Side-chain substitutions in a nanobody designed against a DUF3887 domain-containing protein

The target was a DUF3887 domain-containing protein from Bacteroidaceae, and the sequence used may represent only one domain of it.

Target sequence: MKQMMLLICCLLPIFSSCSSDESSTANFTVRYQEHSPWTIDPAIVETILEYQDQQQLINNSIPITIDHAELTDEDLRDMAMQAAGQAFQNMEKYDYNQVIRDAGLSVSEPVTLTISYQVGLIGNWGDDFISYVSFPLKINLQ

The binder was a 114-residue nanobody, numbered here sequentially along its chain and not by an antibody convention.

Starting sequence: QVQLQESGGGLVQAGGSLRLSCAASGSNFGDSLMGWYRQAPGKQREFVAISFSIFRYSAGSVKGRFTISRDNAKNTVYLQMNSLEPEDTAVYYCNVYEQGETYWGQGTQVTVSA

Co-folded model of the target and the binder:
């Protein structure tokens, strides 16, 4: 009886983190920021971005959870960097040369297209975007 | 198929240093998203550091003390931990994010005594 209660208490308090198991989730959005060279055919960039949108790589929610109730600005930067990493890794698996070829587009000579994305939160009314980090994706077009 | 093995944990006094290693096998990850996380008793797993592309980023709670690095030739990521504090006591896990899947190692215990 005494021993059974001790076993239950030891197991439960250890795993339940007894009391303040609060967590917070922020939903980050990845969106286009800019690209270089700016002289590239705009249809190429638009085609890549439309494909990424269709694959839910941009303009989609990336949930990141942290183990406490109130989020500081430091917490949000840490979480945004994690969301950026996931987005980058998911974007890098696609063959963007094939994407533009499938759309009937090509470059006249090899070029490195760099697209920069911002990672942030959308405000309550959908009219604010608070950017925390940016990251580039380099695409060698040929 | 993807397997991760952490090493380098142990017991250290406050103010000390440790270097954790995470060797990956089953694929060559290049500059893929790799990271370090930790779980203290009674807490959820917490972000520590992440590496992808040109980024090497340490969480705000450990910034200036912990540094992620990697050796792509060895398919290995490292966590250099300096100025260790008792609250850094945890099991440290590495991970890799590959093709929509997250693969975790088994973890290595770090214990920091006062």
């Amino acid at each position: 009886m005494k021993q059974m209660m001790l076993l239950i208490c030891c197991l439960l308090p250890i795993f339940s983190s007894c009391s303040s198991d609060e967590s917070s989730t922020a939903n980050f959005t990845v969106r286009y920021q800019e690209h270089s060279p700016w002289t590239i055919d705009p249809a190429i960039v638009e085609t890549i971005l439309e494909y990424q949108d269709q694959q839910q790589l941009i303009n989609n929610s990336i949930p990141i959870t942290i183990d406490h109730a109130e989020l500081t600005d430091e917490d949000l930067r840490d979480m945004a960097m994690q969301a950026a990493g996931q987005a980058f890794q998911n974007m890098e698996k696609y063959d963007y040369n094939q994407v533009i070829r499938d759309a009937g587009l090509s470059v006249s000579e090899p070029v490195t297209l760099t697209i920069s994305y911002q990672v942030g939160l959308i405000g309550n009314w959908g009219d604010d975007f608070i950017s925390y980090v940016s990251f580039p994706l380099k695409i060698n077009l040929q | 198929q993807v397997q991760l093995q952490e090493s380098g944990g142990g017991l250290v006094q406050a103010g000390g240093s440790l270097r954790l290693s995470c060797a990956a096998s089953g694929s060559n990850f290049g500059d893929s998203l790799m990271g370090w996380y930790r779980q203290a008793p009674g807490k959820q797993r917490e972000f520590v550091a992440i590496s992808f592309s040109i980024f090497r980023y340490s969480a705000g709670s450990v910034k200036g003390r912990f540094t992620i690095s990697r050796d792509n030739a060895k398919n290995t990521v490292y966590l250099q931990m300096n100025s260790l504090e008792p609250e850094d006591t945890a099991v440290y896990y590495c991970n890799v994010y590959e093709q929509g899947e997250t693969y975790w190692g088994q973890g290595t215990q770090v214990t920091v005594s006062a």

The site centred on a helical stretch of the target from Glu74 to Glu92, flanked by strand residues Ser134 to Pro136 and loop residues Asp67 and Lys93. Met81, Ala84, Gly85 and Phe88 formed a nonpolar patch, bordered by polar residues including Asp78, Gln82, Gln86 and Gln89. All structures and binding outcomes described here were computed, not measured. Each mutant was compared with the baseline, the best design up to that point.

The first mutant combined Met34Val in CDR1 with Glu98Leu in CDR3. Met34 had no stable contact with the target, and Glu98 only grazed target Gln89. The pair was predicted to impair binding severely. Neither new side chain engaged the target, and the nanobody shifted, losing the contacts of its Leu33 with target Gln86 and Gln89 and of its Ile50 with Gln82. Position 34 usually faces the nanobody core, so valine may have altered the support for CDR1, but the two substitutions could not be separated.

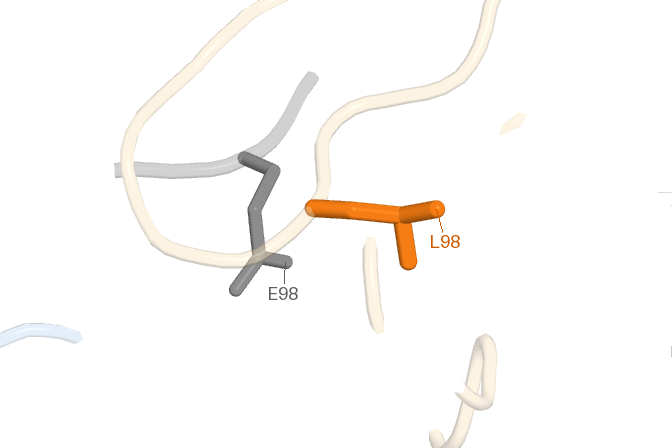
Glu98Leu, with the old binder laid onto the new pose and the old side chain gray and the new one orange; target residues, blue in these close-ups, are too distant to appear. Dashes in these pictures mark polar contacts in a single prediction; only those that persist from model to model count as bonds in the text.

Ser53Arg was next made in CDR2, where the serine rested against target Phe88. Computed binding fell sharply. The model could not place this mutant reliably, so no new contacts could be assigned. A long, charged side chain may have fitted poorly where a small one had lain against an aromatic ring.

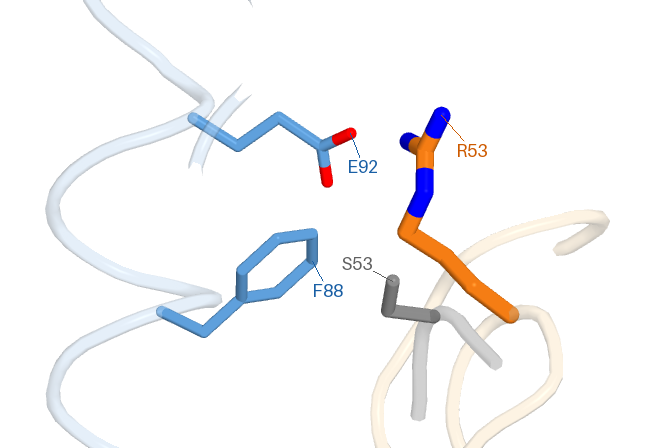
Ser53Arg laid onto the earlier pose, with target Phe88 and Glu92.

Arg56Glu reversed the charge of a CDR2 residue that had no lasting contact with the target. Predicted binding was improved, and this mutant became the baseline. The glutamate did not engage the target either, so the contacts offered no explanation. An indirect effect on the loop, between the contacting residues Phe55 and Tyr57, was possible.

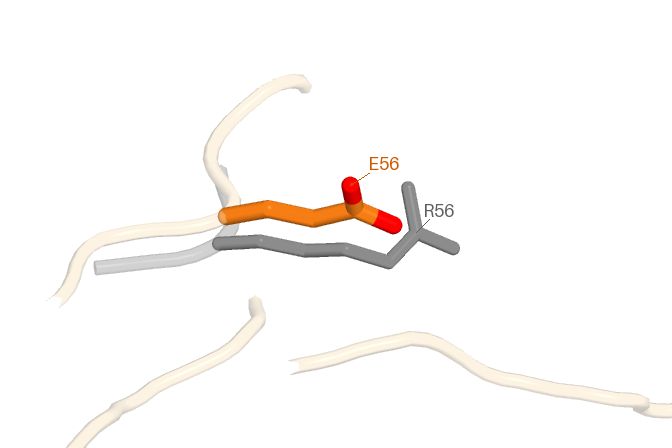
Arg56Glu, with no target residue near enough to draw.

Tyr57Arg in CDR2 was then paired with Tyr97Thr in CDR3. Tyr57 lay against target Asp78 and Met81 and hydrogen-bonded to Asp78, while Tyr97 covered Gln86, Gln89 and Asn90 and hydrogen-bonded to Asn90. By the model, the mutant was far less likely to bind, and its position on the target was uncertain. Arginine could in principle pair with Asp78, but the loss of broad aromatic surfaces at both ends of the helix probably outweighed any such benefit.

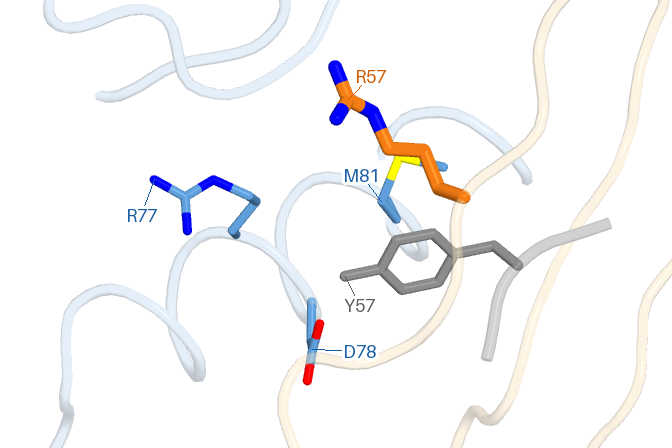
Tyr57Arg beside target Arg77, Asp78 and Met81.

Another mutant joined Ser32Arg in CDR1 with Tyr57Lys. Ser32 brushed target Gln89, and Tyr57 met Asp78 and Met81 as before. These changes were expected to reduce affinity greatly, and no dependable binding arrangement emerged. Lysine lacked the ring that had covered Met81 and may have been repelled by nearby target Arg77, although Ser32Arg could also have contributed.

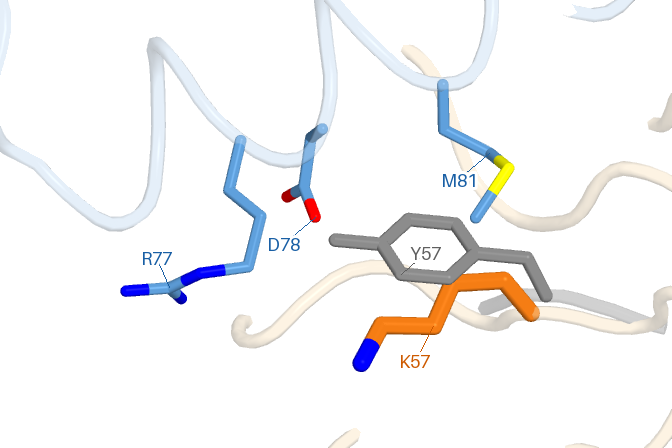
Tyr57Lys with target Arg77, Asp78 and Met81.

Ser53Arg, replacing the serine next to target Phe88, was tested again in the presence of Glu56. Predicted binding was much reduced, once more without a trustworthy placement. Removing the nearby positive charge at position 56 had apparently done little to accommodate arginine here.

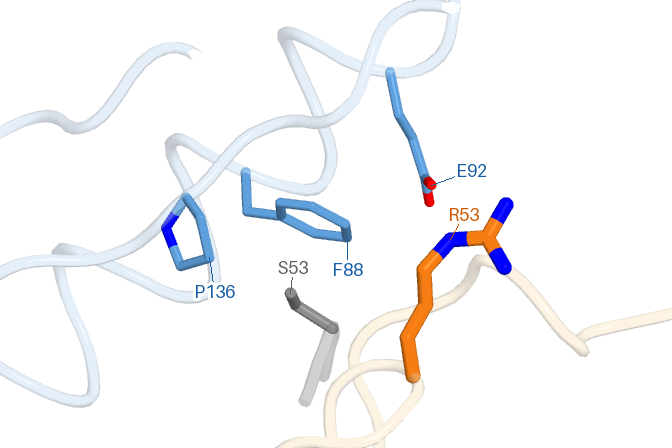
Ser53Arg overlaid on the earlier pose, with target Phe88, Glu92 and Pro136.

Ser32Leu was combined with Thr102Asn in CDR3. The serine made only glancing contact with target Gln89, and the threonine had no persistent contact. Computed binding went up, and both substitutions joined Glu56 in the baseline. Leu32 still only skimmed Gln89, and Asn102 did not engage the target. Elsewhere in the binder, Glu98 settled against Gln89 and Gln99 formed a backbone hydrogen bond with it, while Leu33 lost its own such bond and Phe55 left target Pro136. The gain may have come from a better seating of CDR3, but neither substitution could be credited alone.

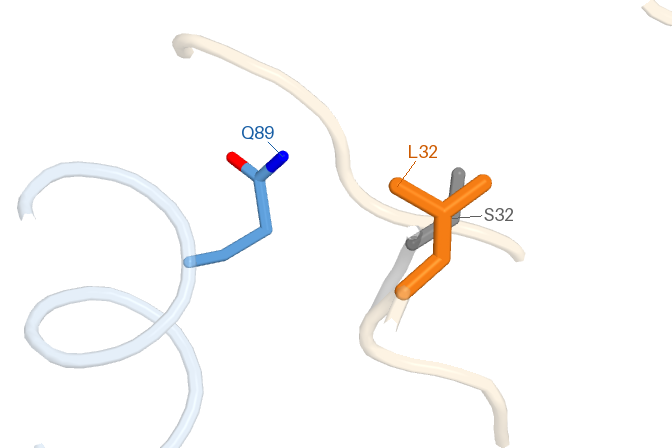
Ser32Leu next to target Gln89.

Ser53Arg was introduced into this new baseline, where the serine still touched target Phe88. It was predicted to impair binding strongly. This time the arginine could be placed, and it formed a salt bridge with target Glu92 but lost contact with Phe88. Binder Phe52 left Met81, and Leu33 and Tyr97 no longer lay against Gln89. An exposed salt bridge often yields little, because both charges are already well hydrated, and this one apparently failed to pay for the disturbed packing.

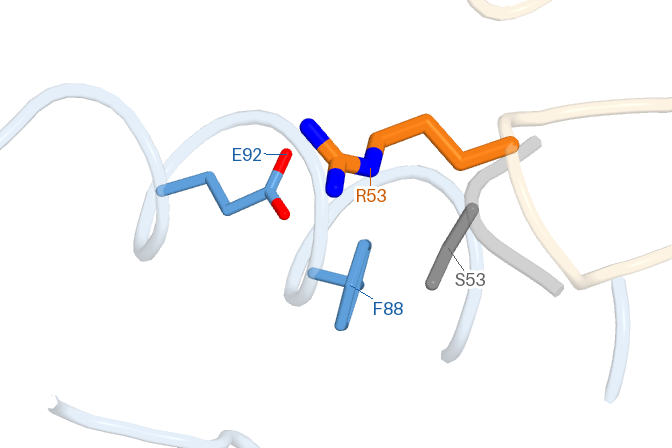
Ser53Arg with target Phe88 and Glu92, the old binder laid onto the new pose.

Asn28Ser in CDR1 was made together with Phe52Val in CDR2. Asn28 had no regular contact with the target, whereas Phe52 spanned Met81, Ala84, Gly85 and Phe88. The model made this mutant much less likely to bind. Ser28 remained disengaged, and Val52 kept Gly85 and Phe88 but lost Met81 and Ala84. Binder Phe55 moved onto Gly85 and Phe88, as if filling the vacancy. The small alanine and glycine probably left a shallow hollow on the helix that suited a flat ring better than a short, branched side chain.

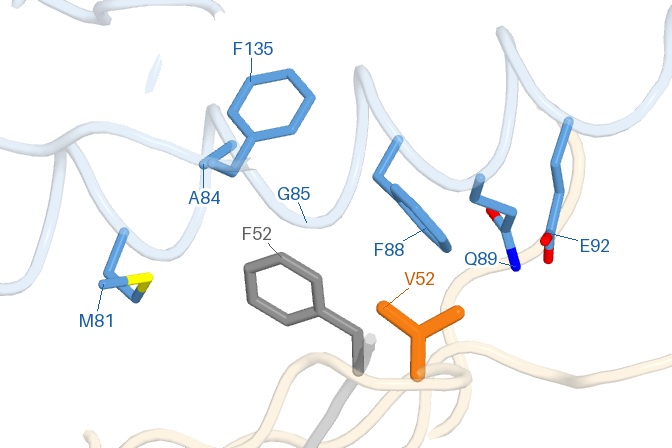
Phe52Val among target Met81, Ala84, Gly85, Phe88, Gln89, Glu92 and Phe135.

Ser53Arg was then paired with Gln99Asp in CDR3. Ser53 touched target Phe88, while Gln99 lay against Lys93 and made its backbone hydrogen bond with Gln89. Computed binding dropped steeply. Arg53 retained Phe88 and formed a salt bridge with Glu92, and Asp99 formed another with Lys93, but binder Phe52 lost Met81 and Ala84. Charge pairing again seemed a poor exchange for nonpolar packing. Since Ser53Arg had been damaging alone, the effect of Asp99 remained unknown.

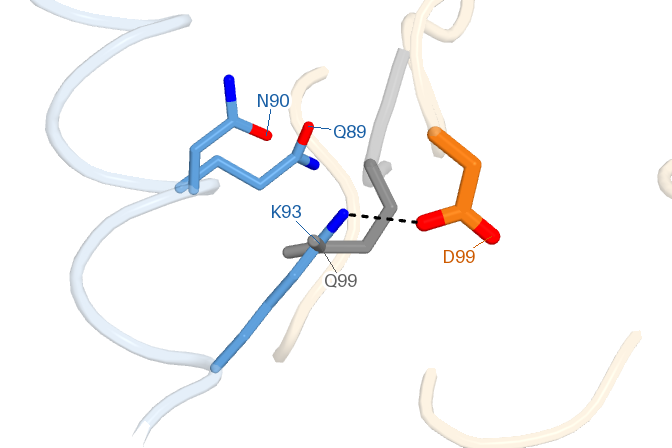
Gln99Asp with target Gln89, Asn90 and Lys93.

Phe52Val was next made by itself, removing the ring that covered target Met81, Ala84, Gly85 and Phe88. It was expected to reduce affinity by a wide margin, and the model found no convincing placement. This substitution was therefore sufficient for a large predicted loss, consistent with valine being too small for the patch.

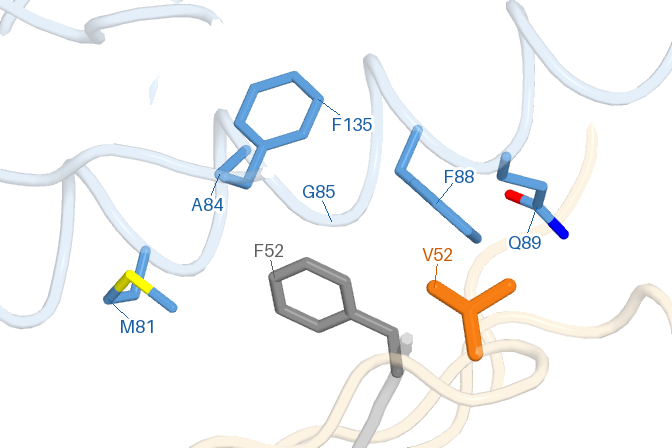
Phe52Val with target Met81, Ala84, Gly85, Phe88, Gln89 and Phe135.

Asn28Ser was also examined alone, at a position with no sustained target contact. Predicted binding was essentially unchanged, and the baseline was kept. The serine stayed clear of the target, although binder Phe55 regained Pro136. This pointed to Phe52Val as the source of the loss in the earlier pair.

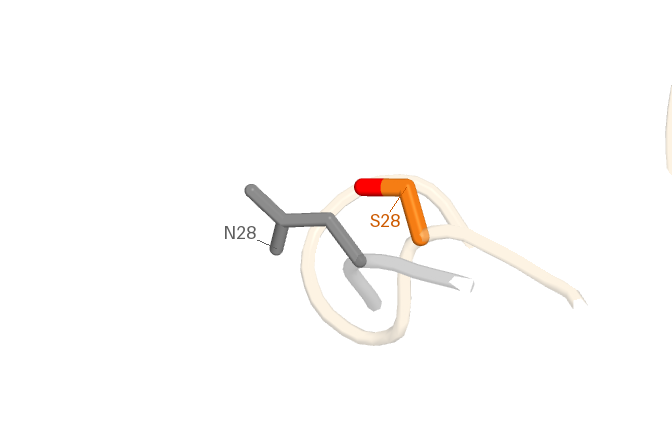
Asn28Ser, with no target residue within drawing range.

The following mutant carried Phe52Trp and Tyr97Phe. Phe52 occupied the nonpolar patch, and Tyr97 lay along target Gln86, Gln89 and Asn90. Predicted binding was greatly reduced. Trp52 kept the contacts of phenylalanine and also reached target Phe135, but binder Phe55 lost both Met81 and Phe135. Phe97 retained Gln86 and Gln89 and gained a backbone hydrogen bond with Gln89, while losing Asn90. The larger indole may have crowded its neighbour, or the missing hydroxyl may have mattered on this amide-rich surface; the pair did not distinguish these possibilities.

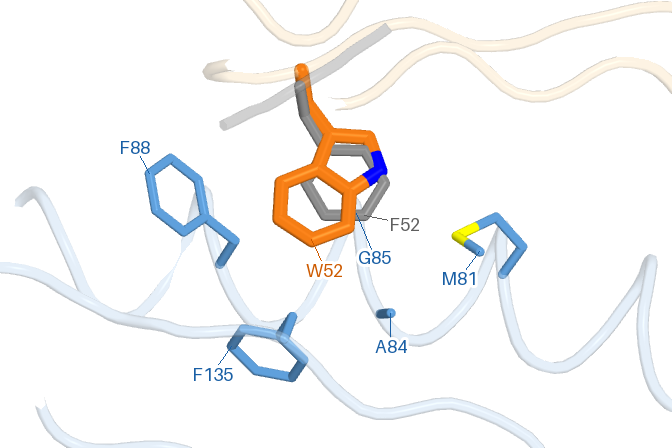
Phe52Trp against target Met81, Ala84, Gly85, Phe88 and Phe135.

Leu33Phe altered a CDR1 residue that nestled against target Gly85, Gln86 and Gln89. By the model, binding became far less likely. The phenylalanine kept Gly85 and made a backbone hydrogen bond with Gln89, but lost the packing against both glutamines. Binder Glu98 and Gln99 also parted from Gln89. A rigid ring was probably too bulky for a space that leucine fitted closely.

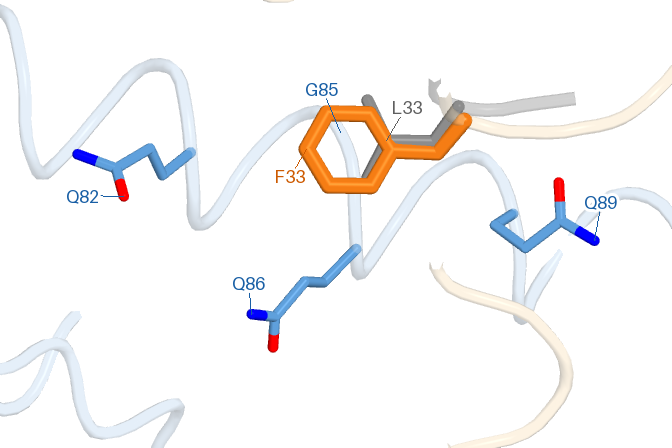
Leu33Phe with target Gln82, Gly85, Gln86 and Gln89.

Tyr57Phe was combined with Tyr97Leu. In this baseline, Tyr57 touched target Arg77, Asp78 and Met81 and hydrogen-bonded to Asp78, including its backbone, while Tyr97 met Gln86, Gln89 and Asn90. The pair was predicted to impair binding severely, and the mutant could not be positioned with confidence. Both replacements were purely nonpolar, which suggested that hydrophobic bulk alone did not suit these partly polar surfaces. Either change could have been responsible.

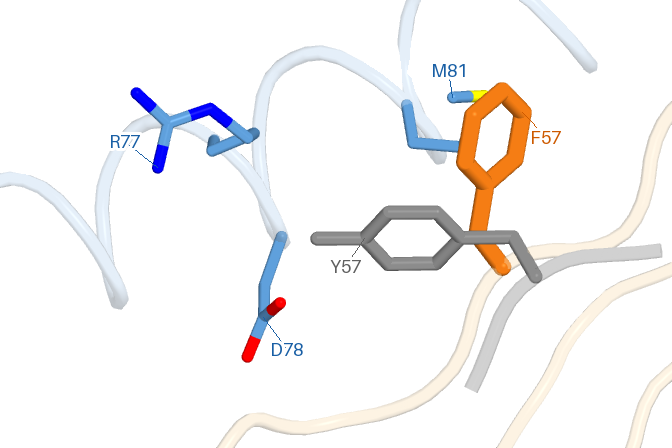
Tyr57Phe laid onto the earlier pose, with target Arg77, Asp78 and Met81.

Ser53Lys was tested with Glu98Leu, replacing residues that rested on target Phe88 and Gln89, respectively. Computed binding went down substantially. Lys53 kept Phe88 and formed a salt bridge with Glu92, whereas Leu98 only grazed Gln89. Binder Phe52 lost Ala84, and the hydrogen bonds of Tyr57 to the Asp78 backbone and of Gln99 to Gln89 disappeared. Lysine seemed to unsettle CDR2 much as arginine had, though Leu98 may have added to the loss.

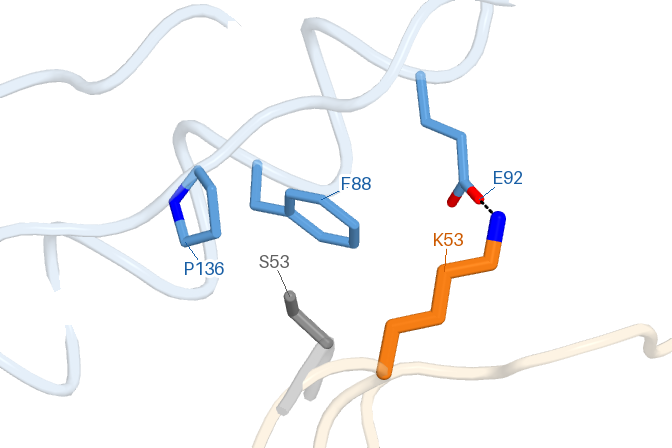
Ser53Lys with target Phe88, Glu92 and Pro136.

Ser53Lys was then made alone, again changing the contact with target Phe88. It was expected to reduce affinity markedly. The lysine touched Phe88 and paired with Glu92, and binder Asp31 no longer lay close to that like-charged glutamate. Despite these apparently favourable electrostatics, Phe52 lost Met81 and Leu33 lost Gln89. Wherever a long basic residue at position 53 could be modelled, Phe52 had surrendered part of its patch, making displacement of that ring a plausible common cause.

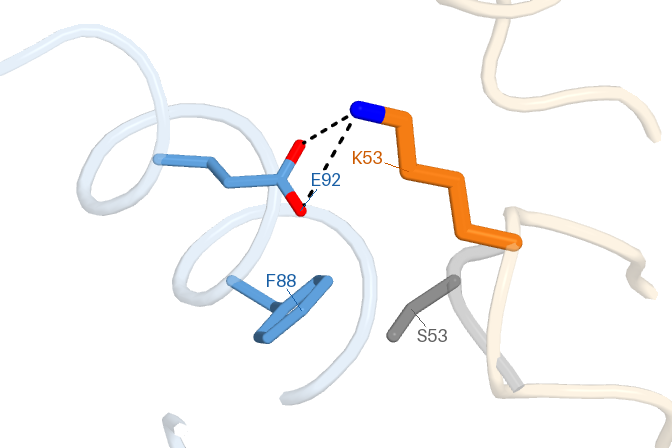
Ser53Lys with target Phe88 and Glu92, the old binder laid onto the new pose.

Gln99Trp replaced the CDR3 residue that touched target Lys93 and made a backbone hydrogen bond with Gln89. Predicted binding stayed about the same, and the substitution was not carried forward. Tryptophan kept the Lys93 contact but not the hydrogen bond. Binder Glu98 also left Gln89, and Tyr57 lost its bond to the Asp78 backbone. This edge of the interface evidently had room for a large ring, whose contact with the lysine may have offset those losses.

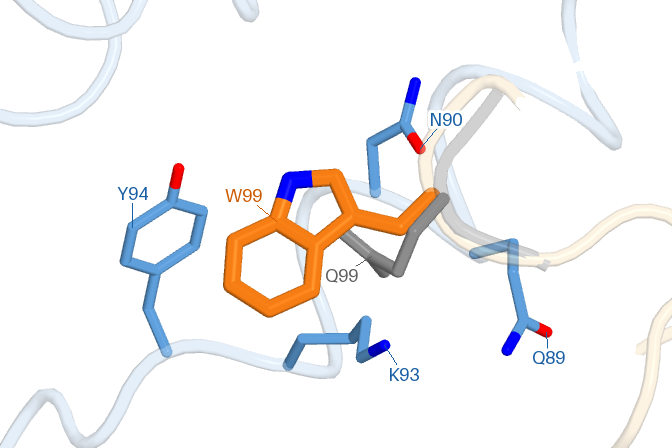
Gln99Trp near target Gln89, Asn90, Lys93 and Tyr94.

The best design overall carried Ser32Leu, Arg56Glu and Thr102Asn. Its predicted binding was improved over the starting nanobody, and its interface was modelled with moderate confidence.

Final sequence: QVQLQESGGGLVQAGGSLRLSCAASGSNFGDLLMGWYRQAPGKQREFVAISFSIFEYSAGSVKGRFTISRDNAKNTVYLQMNSLEPEDTAVYYCNVYEQGENYWGQGTQVTVSA

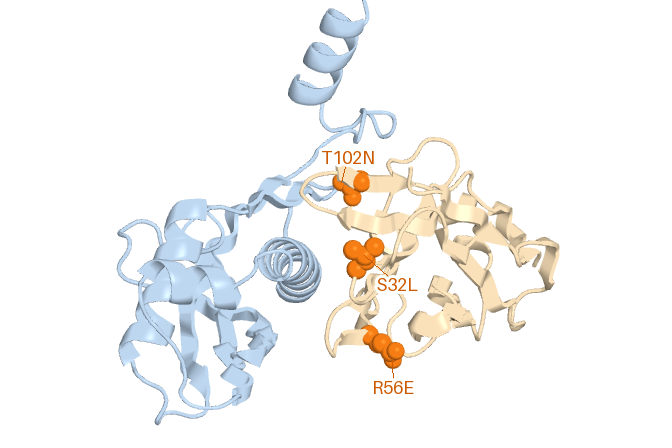
The final complex, with the target pale blue, the binder pale orange and the side chains that differ from the start as orange spheres.

Taken together, the predictions favoured a binder that preserved close packing along the target helix. The clearest preferences were for phenylalanine at position 52, over target Met81, Ala84, Gly85 and Phe88, for leucine at 33, against Gly85, Gln86 and Gln89, and for a small residue such as serine at 53, beside Phe88. Tyrosines at 57 and 97 appeared to suit the polar surfaces around target Asp78 and Gln86 to Asn90, although neither was replaced alone. Binder Tyr37, Phe47 and Ile50 against target Gln82, and Ile54 and Phe55 against Pro136 and Phe135, added contacts that were not tested directly.

The predictions argued against shrinking Phe52, enlarging Leu33 to an aromatic ring, or reaching for target Glu92 with arginine or lysine at position 53. Positions 28 and 99 tolerated serine and tryptophan, respectively. The predicted gains came from Glu56 and from Leu32 with Asn102, all of which touched the target lightly or not at all, so the favoured course was to vary the periphery while keeping the central side chains in place.